# Recognition of a phage tail assembly chaperone by a helical minibinder

A tryptophan projects from a helix of the target, a phage tail assembly chaperone from Pyramidobacter, among other aromatic and aliphatic side chains. A tyrosine-bearing loop and several acidic residues complete the site, which faces a 90-residue minibinder.

Target sequence: MADEGTDVKALRDKPVLYPELEYVWNAFATLSGCRQFSIVGAGAIPVSEVLAYCDLMKIGDVEERSDILYLIQAMDNVFLSEINKTKSKTKAK

Starting binder: GLSLEEAKRQVKLQLRTFYRQLRSFFDAEGVRFDAKDFYKMLRRTPTQRRRARQLGLTDEDFEEILEELLEEIEEEEEEEEEERRRRRRR

Here is the predicted structure of the unmutated complex.
Amino acid sequence: MADEGTDVKALRDKPVLYPELEYVWNAFATLSGCRQFSIVGAGAIPVSEVLAYCDLMKIGDVEERSDILYLIQAMDNVFLSEINKTKSKTKAK
Amino acid sequence: GLSLEEAKRQVKLQLRTFYRQLRSFFDAEGVRFDAKDFYKMLRRTPTQRRRARQLGLTDEDFEEILEELLEEIEEEEEEEEEERRRRRRR
Repeated sequence: MADEGTDVKALRDKPVLYPELEYVWNAFATLSGCRQFSIVGAGAIPVSEVLAYCDLMKIGDVEERSDILYLIQAMDNVFLSEINKTKSKTKAK
Repeated sequence: GLSLEEAKRQVKLQLRTFYRQLRSFFDAEGVRFDAKDFYKMLRRTPTQRRRARQLGLTDEDFEEILEELLEEIEEEEEEEEEERRRRRRR
């Protein structure tokens, strides 16, 4: 009897091929609570907070840090573009 | 050890999971986020291309995976909208 079901389980138990996606997601979700909100709108996630997160997670490689910052800022740009568009229409300066 | 086709399938599955996580987060915040936003974000990310090449995928393979994923998600969302219209008409 073939163990083809075992192959499927083995693939599910193997390391994730793109481990960066999981911790970048976790970082964005965590750091979204650190952004500042004001009467003029939502602020960006501070770069200093992203760097502190990298330090906490023992990510020291400069290129890896840059890639993480890039992804977080890309996600943050989409978030800010949408939330500030709506808030700007409803709030006076 | 993975075949090329299996590697493509696994990469696509992980990207789909990532999209669903982001979509759910943005929905909870009341912020629009769709498959086009996801596609644009990932096309420009060097780390994901480097990882794909380590698995034996060309840049064209990665672009194809992203394009297929975009089309599949947009088809799913279109079908959901049509089903909602059907319910309203019944």

None of the structures or effects described here has been tested experimentally; all are model-based predictions. Every mutation is in the binder, and each mutant is made from and compared with the incumbent, the best design so far.

## 1. R50K/R51E

Within the binder, R50K/R51E decreases predicted affinity for the target. In the incumbent, these arginines of helix 3 form salt bridges, R50 with target D67 and R51 with target E20. The mutant cannot be placed reliably on the target. A glutamate facing E20 could be repelled, but the two mutations are not separated here.

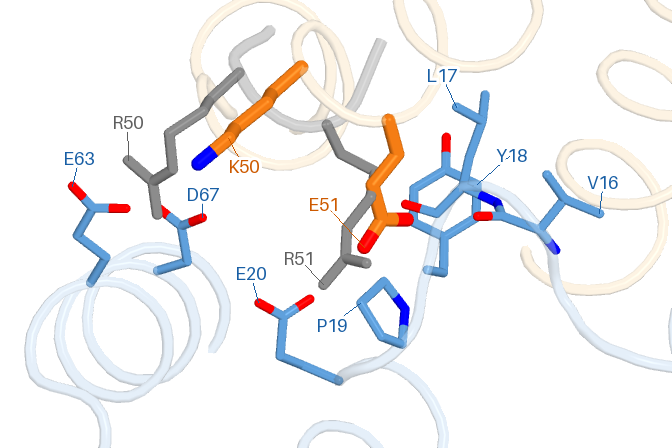
R50K/R51E near target Y18, E20 and D67, with old side chains gray, new ones orange and target residues blue. The close-ups each come from a single predicted structure, whose polar contacts are dashed; a bond that most other predictions lack is treated as absent in the text.

## 2. R51K

The predicted binding call for R51K is essentially no change, and the incumbent stays. Lysine still lies against target Y18 but gives up the salt bridge to E20. That bridge seems dispensable, at least while the side chain remains long and positive.

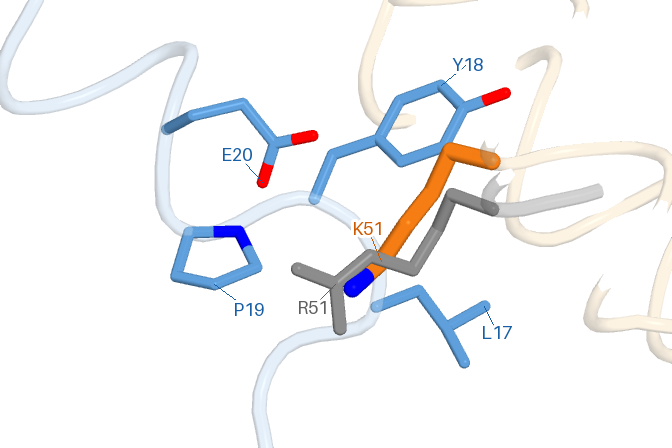
R51K beside target Y18 and E20.

## 3. Q14N

Carrying Q14N, the binder is greatly improved in predicted binding and becomes the incumbent. In helix 1, glutamine hydrogen-bonds to the backbone of target L17 and Y18. Asparagine, one methylene shorter, keeps the Y18 bond and rests against both residues. Binder Q48 meanwhile exchanges contact with target Y18 for a hydrogen bond to E20. The shorter amide probably lets the target loop settle more favorably.

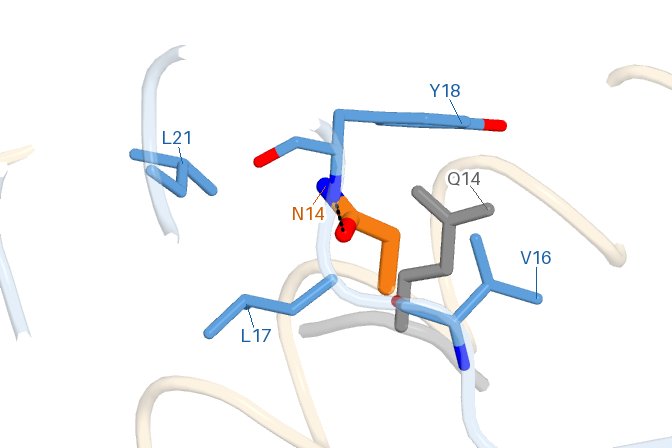
Q14N beside target V16, L17 and Y18.

## 4. R9N/F25Q

The R9N/F25Q change lowers predicted affinity and is discarded. Binder position 9 has no lasting contact with the target in either form. Binder F25 lies against target W25 and F28, whereas glutamine only grazes W25. Lost aromatic packing is the likelier cause, although it is not tested alone.

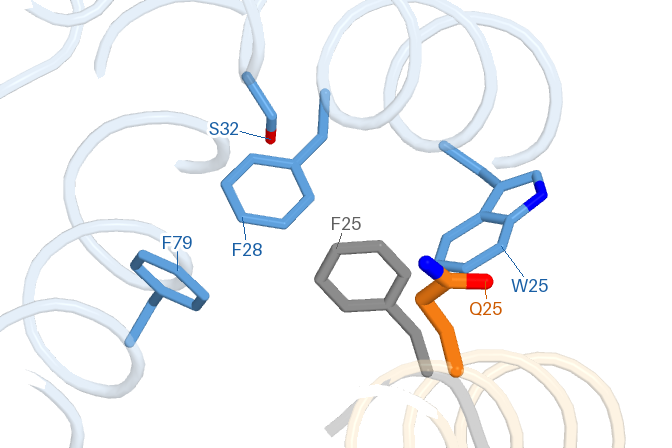
F25Q facing target W25 and F28.

## 5. Q10D/T47S

The computed call for Q10D/T47S is a gain in binding, and both mutations are carried forward. Binder Q10 only brushes target Y18, but aspartate hydrogen-bonds to it, as does the neighboring backbone of binder V11. In helix 3, serine stays against target D67 without threonine's hydrogen bond, while binder R50 gains a salt bridge to D67. Either region could supply the benefit.

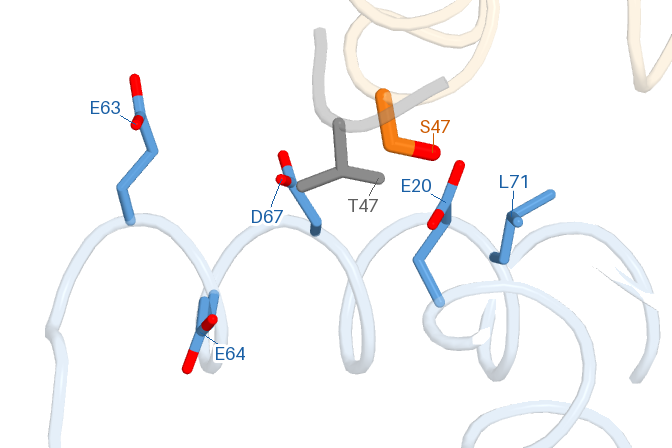
T47S near target E20 and D67.

## 6. E29I/V31N

With E29I/V31N, the binder is severely impaired in predicted binding. Isoleucine at the end of helix 1 touches target F79, as glutamate did. In the following loop, asparagine replaces valine's nonpolar contact with F79 by a hydrogen bond to its backbone, and still touches target E82. That bond may poorly repay the removal of water from an amide, though E29I could also contribute.

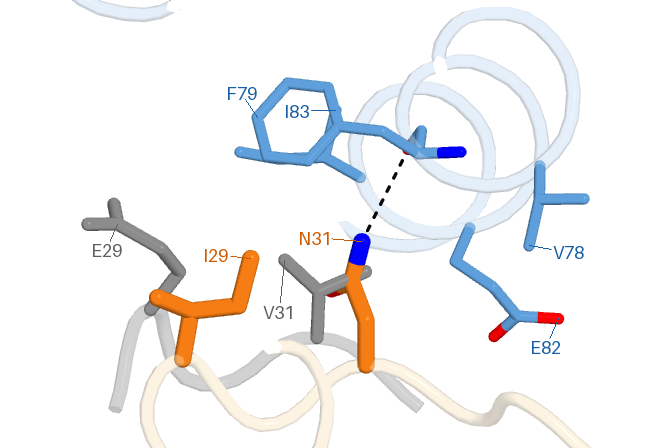
E29I/V31N around target F79 and E82.

## 7. R50E

R50E decreases the binder's modelled affinity. Arginine forms salt bridges with target E63 and D67, while glutamate makes no persistent contact, and the bond from binder V11 to target Y18 also disappears. The acidic patch appears to favor a positive partner over another carboxylate.

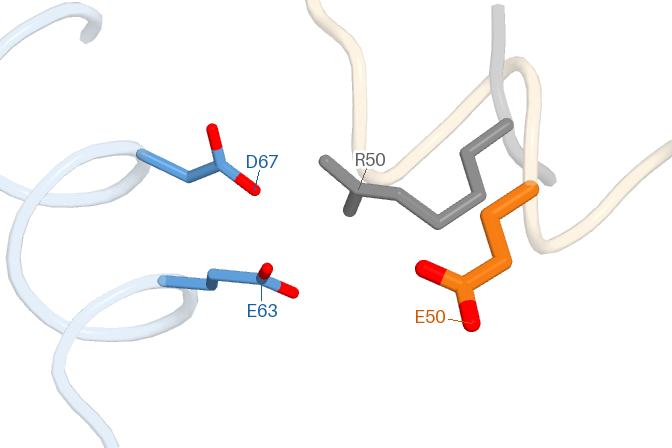
R50E opposite target E63 and D67.

## 8. L22K/D37Y

The predicted call for L22K/D37Y is a large loss of binding. Lysine touches target W25 and M75 just as leucine does. Tyrosine in helix 2 keeps aspartate's contact with target V78 and adds packing and a backbone hydrogen bond at A74, while binder V11 loses its bond to target Y18. The contacts alone explain little, but burying a charge between W25 and M75 is a plausible cost.

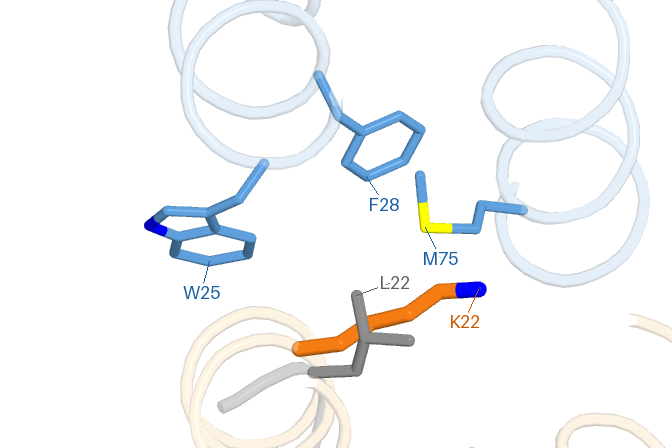
L22K among target W25, F28 and M75.

## 9. N14V/S47R

Carrying N14V/S47R, the binder is expected to bind far more weakly than the incumbent. Binder N14 now hydrogen-bonds to the backbone of target V16 and Y18, which valine's side chain cannot do, and binder D10 and V11 lose their bonds to Y18 too. Arginine at 47 leaves target D67 for E20, E64 and a salt bridge with D61, while binder R50 loses D67. Both regions are disturbed, so neither mutation can be singled out.

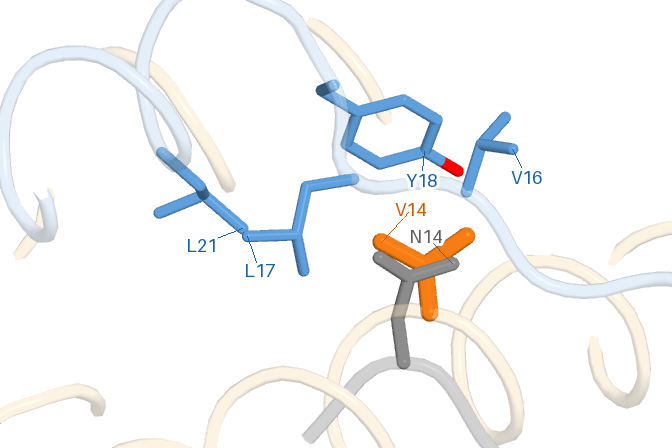
N14V beside target V16, L17 and Y18.

## 10. N14Y/F26I

The N14Y/F26I change sharply reduces predicted affinity, and no dependable bound arrangement emerges. Tyrosine puts a bulky ring where a small amide bonded to the target loop. Isoleucine removes the ring that met target F28, V78 and F79. Either could spoil the fit.

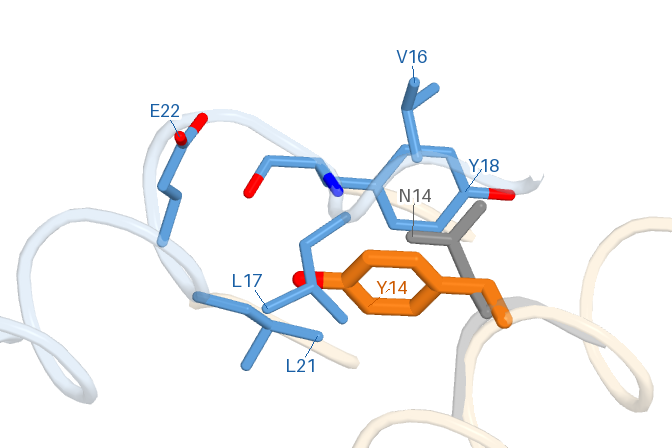
N14Y near target V16, L17 and Y18, with the mutant laid onto the earlier design's pose.

## 11. N14L

For N14L, the computed binding call is a large loss. Leucine is close to asparagine in size and touches target L17, Y18 and also L21. Yet the hydrogen bonds to the loop backbone vanish, along with those from binder D10 and V11 to target Y18. This single mutation suggests that the amide organizes a polar network that nonpolar contact cannot replace.

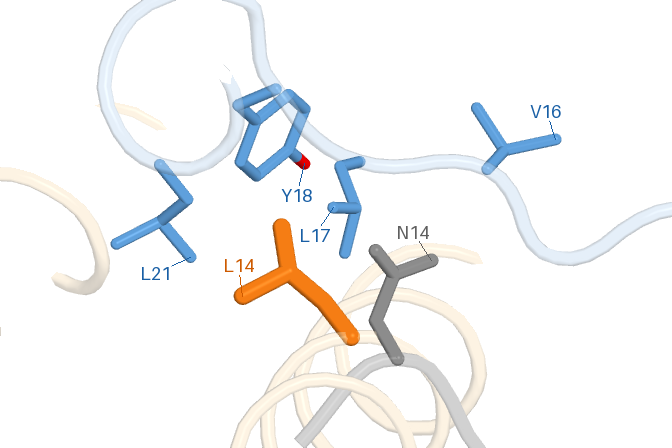
N14L among target V16, L17, Y18 and L21.

## 12. F26R

Bearing F26R, the binder is impaired in predicted binding. Phenylalanine in helix 1 reaches target F28, V78 and F79, whereas arginine retains only F79. A flexible, charged chain probably fills this hydrophobic recess less well than a ring.

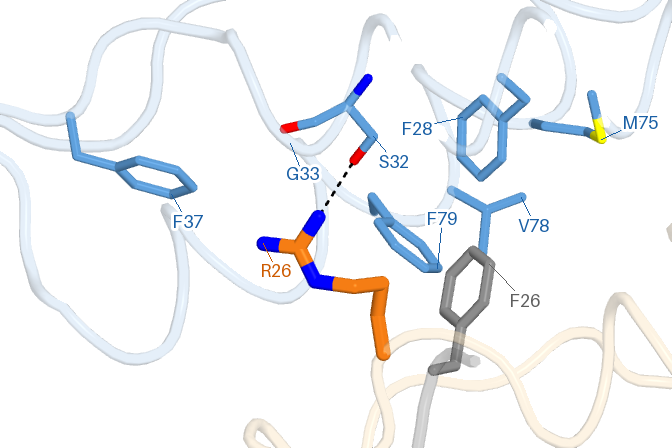
F26R among target F28, V78 and F79.

## 13. T45S

T45S does not appreciably alter predicted affinity and is not kept. Removing a methyl group in the loop before helix 3 reduces packing against target L71 to a light touch on Y70 and L71. Binder M41 gains a backbone hydrogen bond to target Y70, while binder N14 loses its bond to V16. The methyl may matter little, or these shifts may cancel.

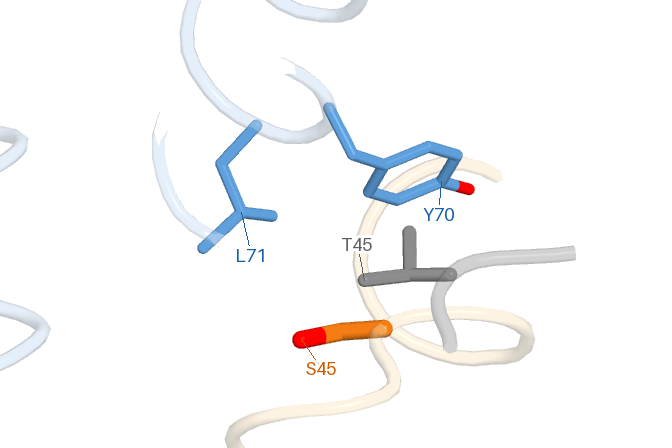
T45S beside target Y70 and L71.

## 14. Q48R

The modelled call for Q48R is a large loss of binding. Glutamine in helix 3 hydrogen-bonds to target E20 and lies against L21. Arginine might seem a natural partner for E20, yet it holds no stable contact with the target. Fit apparently matters more here than complementary charge.

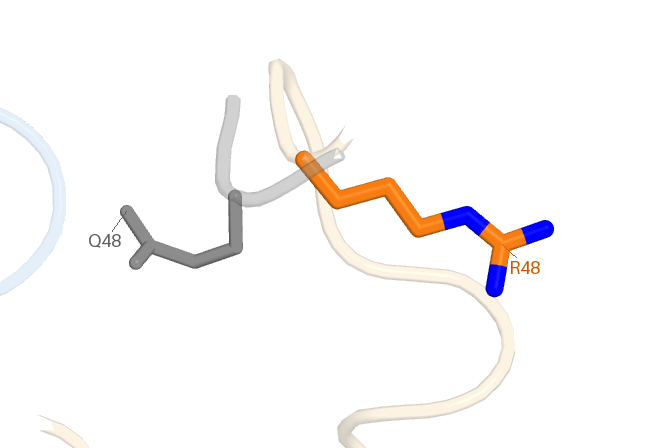
Q48R with the old binder laid onto the new pose, where no target residue is close enough to be drawn.

## 15. F33D/D37R

With F33D/D37R, predicted binding falls far below the incumbent's, and the complex cannot be modelled convincingly. Binder F33, in the loop, and D37, in helix 2, both rest against target V78. Exchanging a ring for a carboxylate could uncover that valine or unsettle the binder's loop, but the arginine's share is unknown.

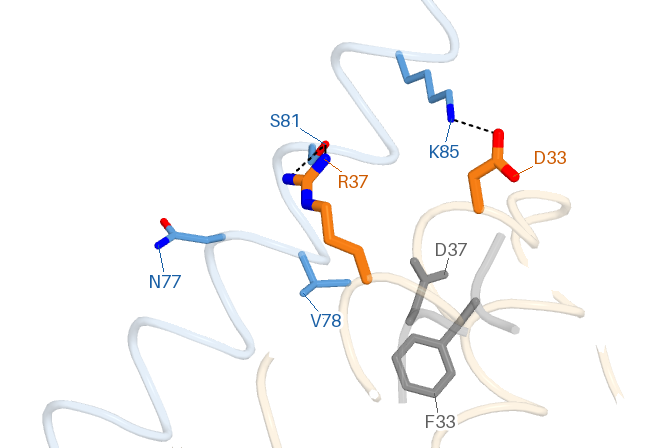
F33D/D37R near target N77, V78 and S81.

## 16. R32H

R32H leaves computed affinity about the same, so the incumbent stands. The arginine in this binder loop forms a salt bridge with target E82 but also sits near the positive K85. Histidine keeps contact with E82 and drops both charge interactions, which may offset one another.

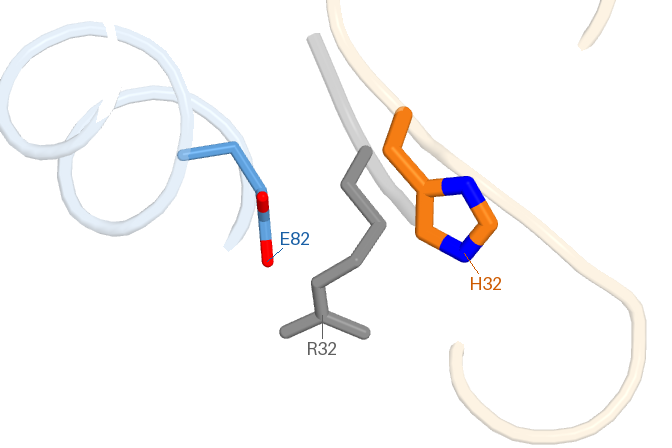
R32H beside target E82.

## 17. Q21M/V31L

The predicted binding call for Q21M/V31L is a gain, and this mutant becomes the incumbent. Methionine in helix 1 keeps glutamine's contact with target W25 and adds L17. Leucine keeps valine's contacts with target F79 and E82 and reaches I83. Both extend nonpolar coverage, a plausible source of a benefit that cannot be assigned to either alone.

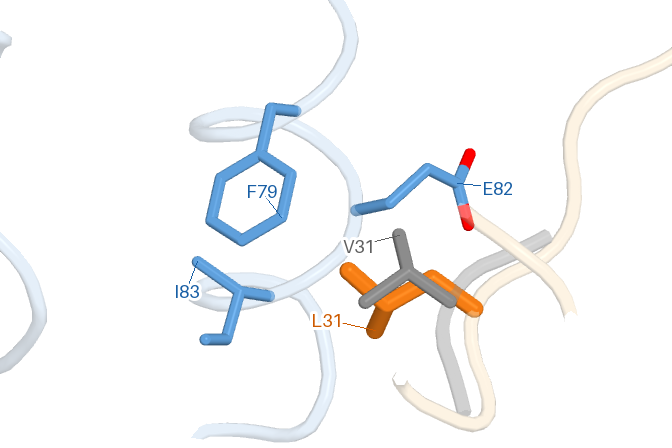
V31L against target F79, E82 and I83.

## 18. R32I/R51Y

Carrying R32I/R51Y, the binder is greatly impaired in predicted binding. Isoleucine removes a positive charge near target K85 but scarcely reaches V78 and E82. Tyrosine stays against target Y18 without the salt bridge to E20, and hydrogen bonds from binder N14 to target V16 and binder Q48 to target E20 are lost. Since R51K tolerates losing that bridge, the ring's bulk or lack of charge may matter more, though R32I remains a possible cause.

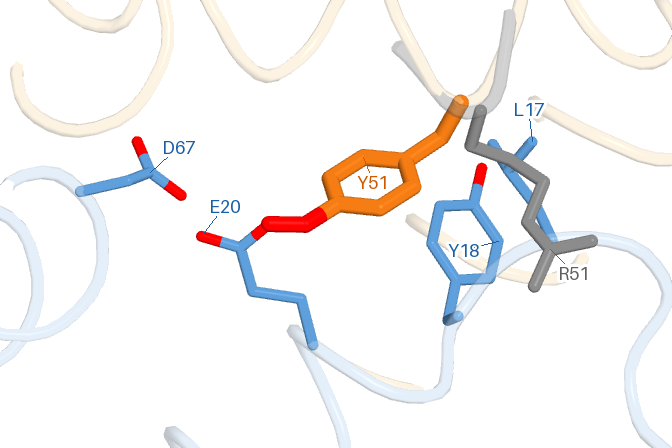
R51Y near target Y18 and E20, with the old binder laid onto the new pose.

## 19. F18Y/L22W

The F18Y/L22W change decreases predicted affinity. Binder F18 spans target L17, L21, W25, L71 and M75, but tyrosine retains only L17 and L21. Tryptophan at 22 adds target F28 to leucine's contacts, while binder E29 and D37 lose touch with target F79 and V78. The added hydroxyl, the larger ring or both may distort a closely fitted core.

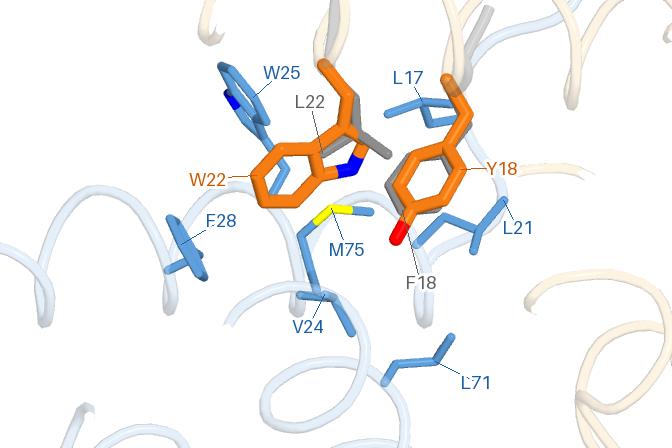
F18Y/L22W among target L21, W25, F28 and M75.

## The resulting design

The best design is mutant 17, which carries Q10D/Q14N/Q21M/V31L/T47S. Its interface is modelled with confidence, and its predicted binding is far better than that of the starting binder.

Final binder: GLSLEEAKRDVKLNLRTFYRMLRSFFDAEGLRFDAKDFYKMLRRTPSQRRRARQLGLTDEDFEEILEELLEEIEEEEEEEEEERRRRRRR

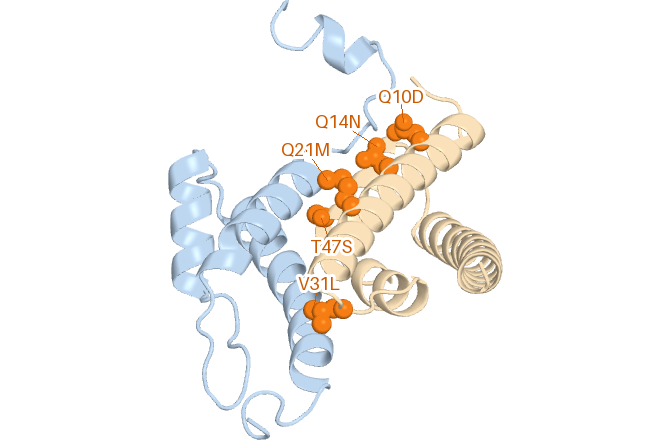
The final complex, with the target pale blue, the binder pale orange and side chains that differ from the start as orange spheres.

## What the target wants

At the target's V16–Y18 loop, the predictions favor a short amide at binder position 14, able to hydrogen-bond to the backbone. Asparagine does much better than the longer glutamine or the nonpolar leucine. Binder D10 and the backbone of V11 add bonds to target Y18.

Across target W25, F28, M75, V78 and F79, they favor fitted hydrophobic side chains: phenylalanine at binder positions 18, 25, 26 and 33, leucine at 22 and 31, and methionine at 21. Only position 26 is tested alone; the others rest on paired mutations.

Along the acidic edge, they favor arginine at binder position 50 for target E63 and D67, glutamine at 48 for target E20 and L21, and arginine or lysine at 51, with a small serine at 47. Binder positions 32 and 45 tolerate histidine and serine, respectively.

The changes to avoid are polar or charged groups in the hydrophobic patch, extra bulk at its center, an acid at binder position 50, arginine at 48, and loss of the amide at 14.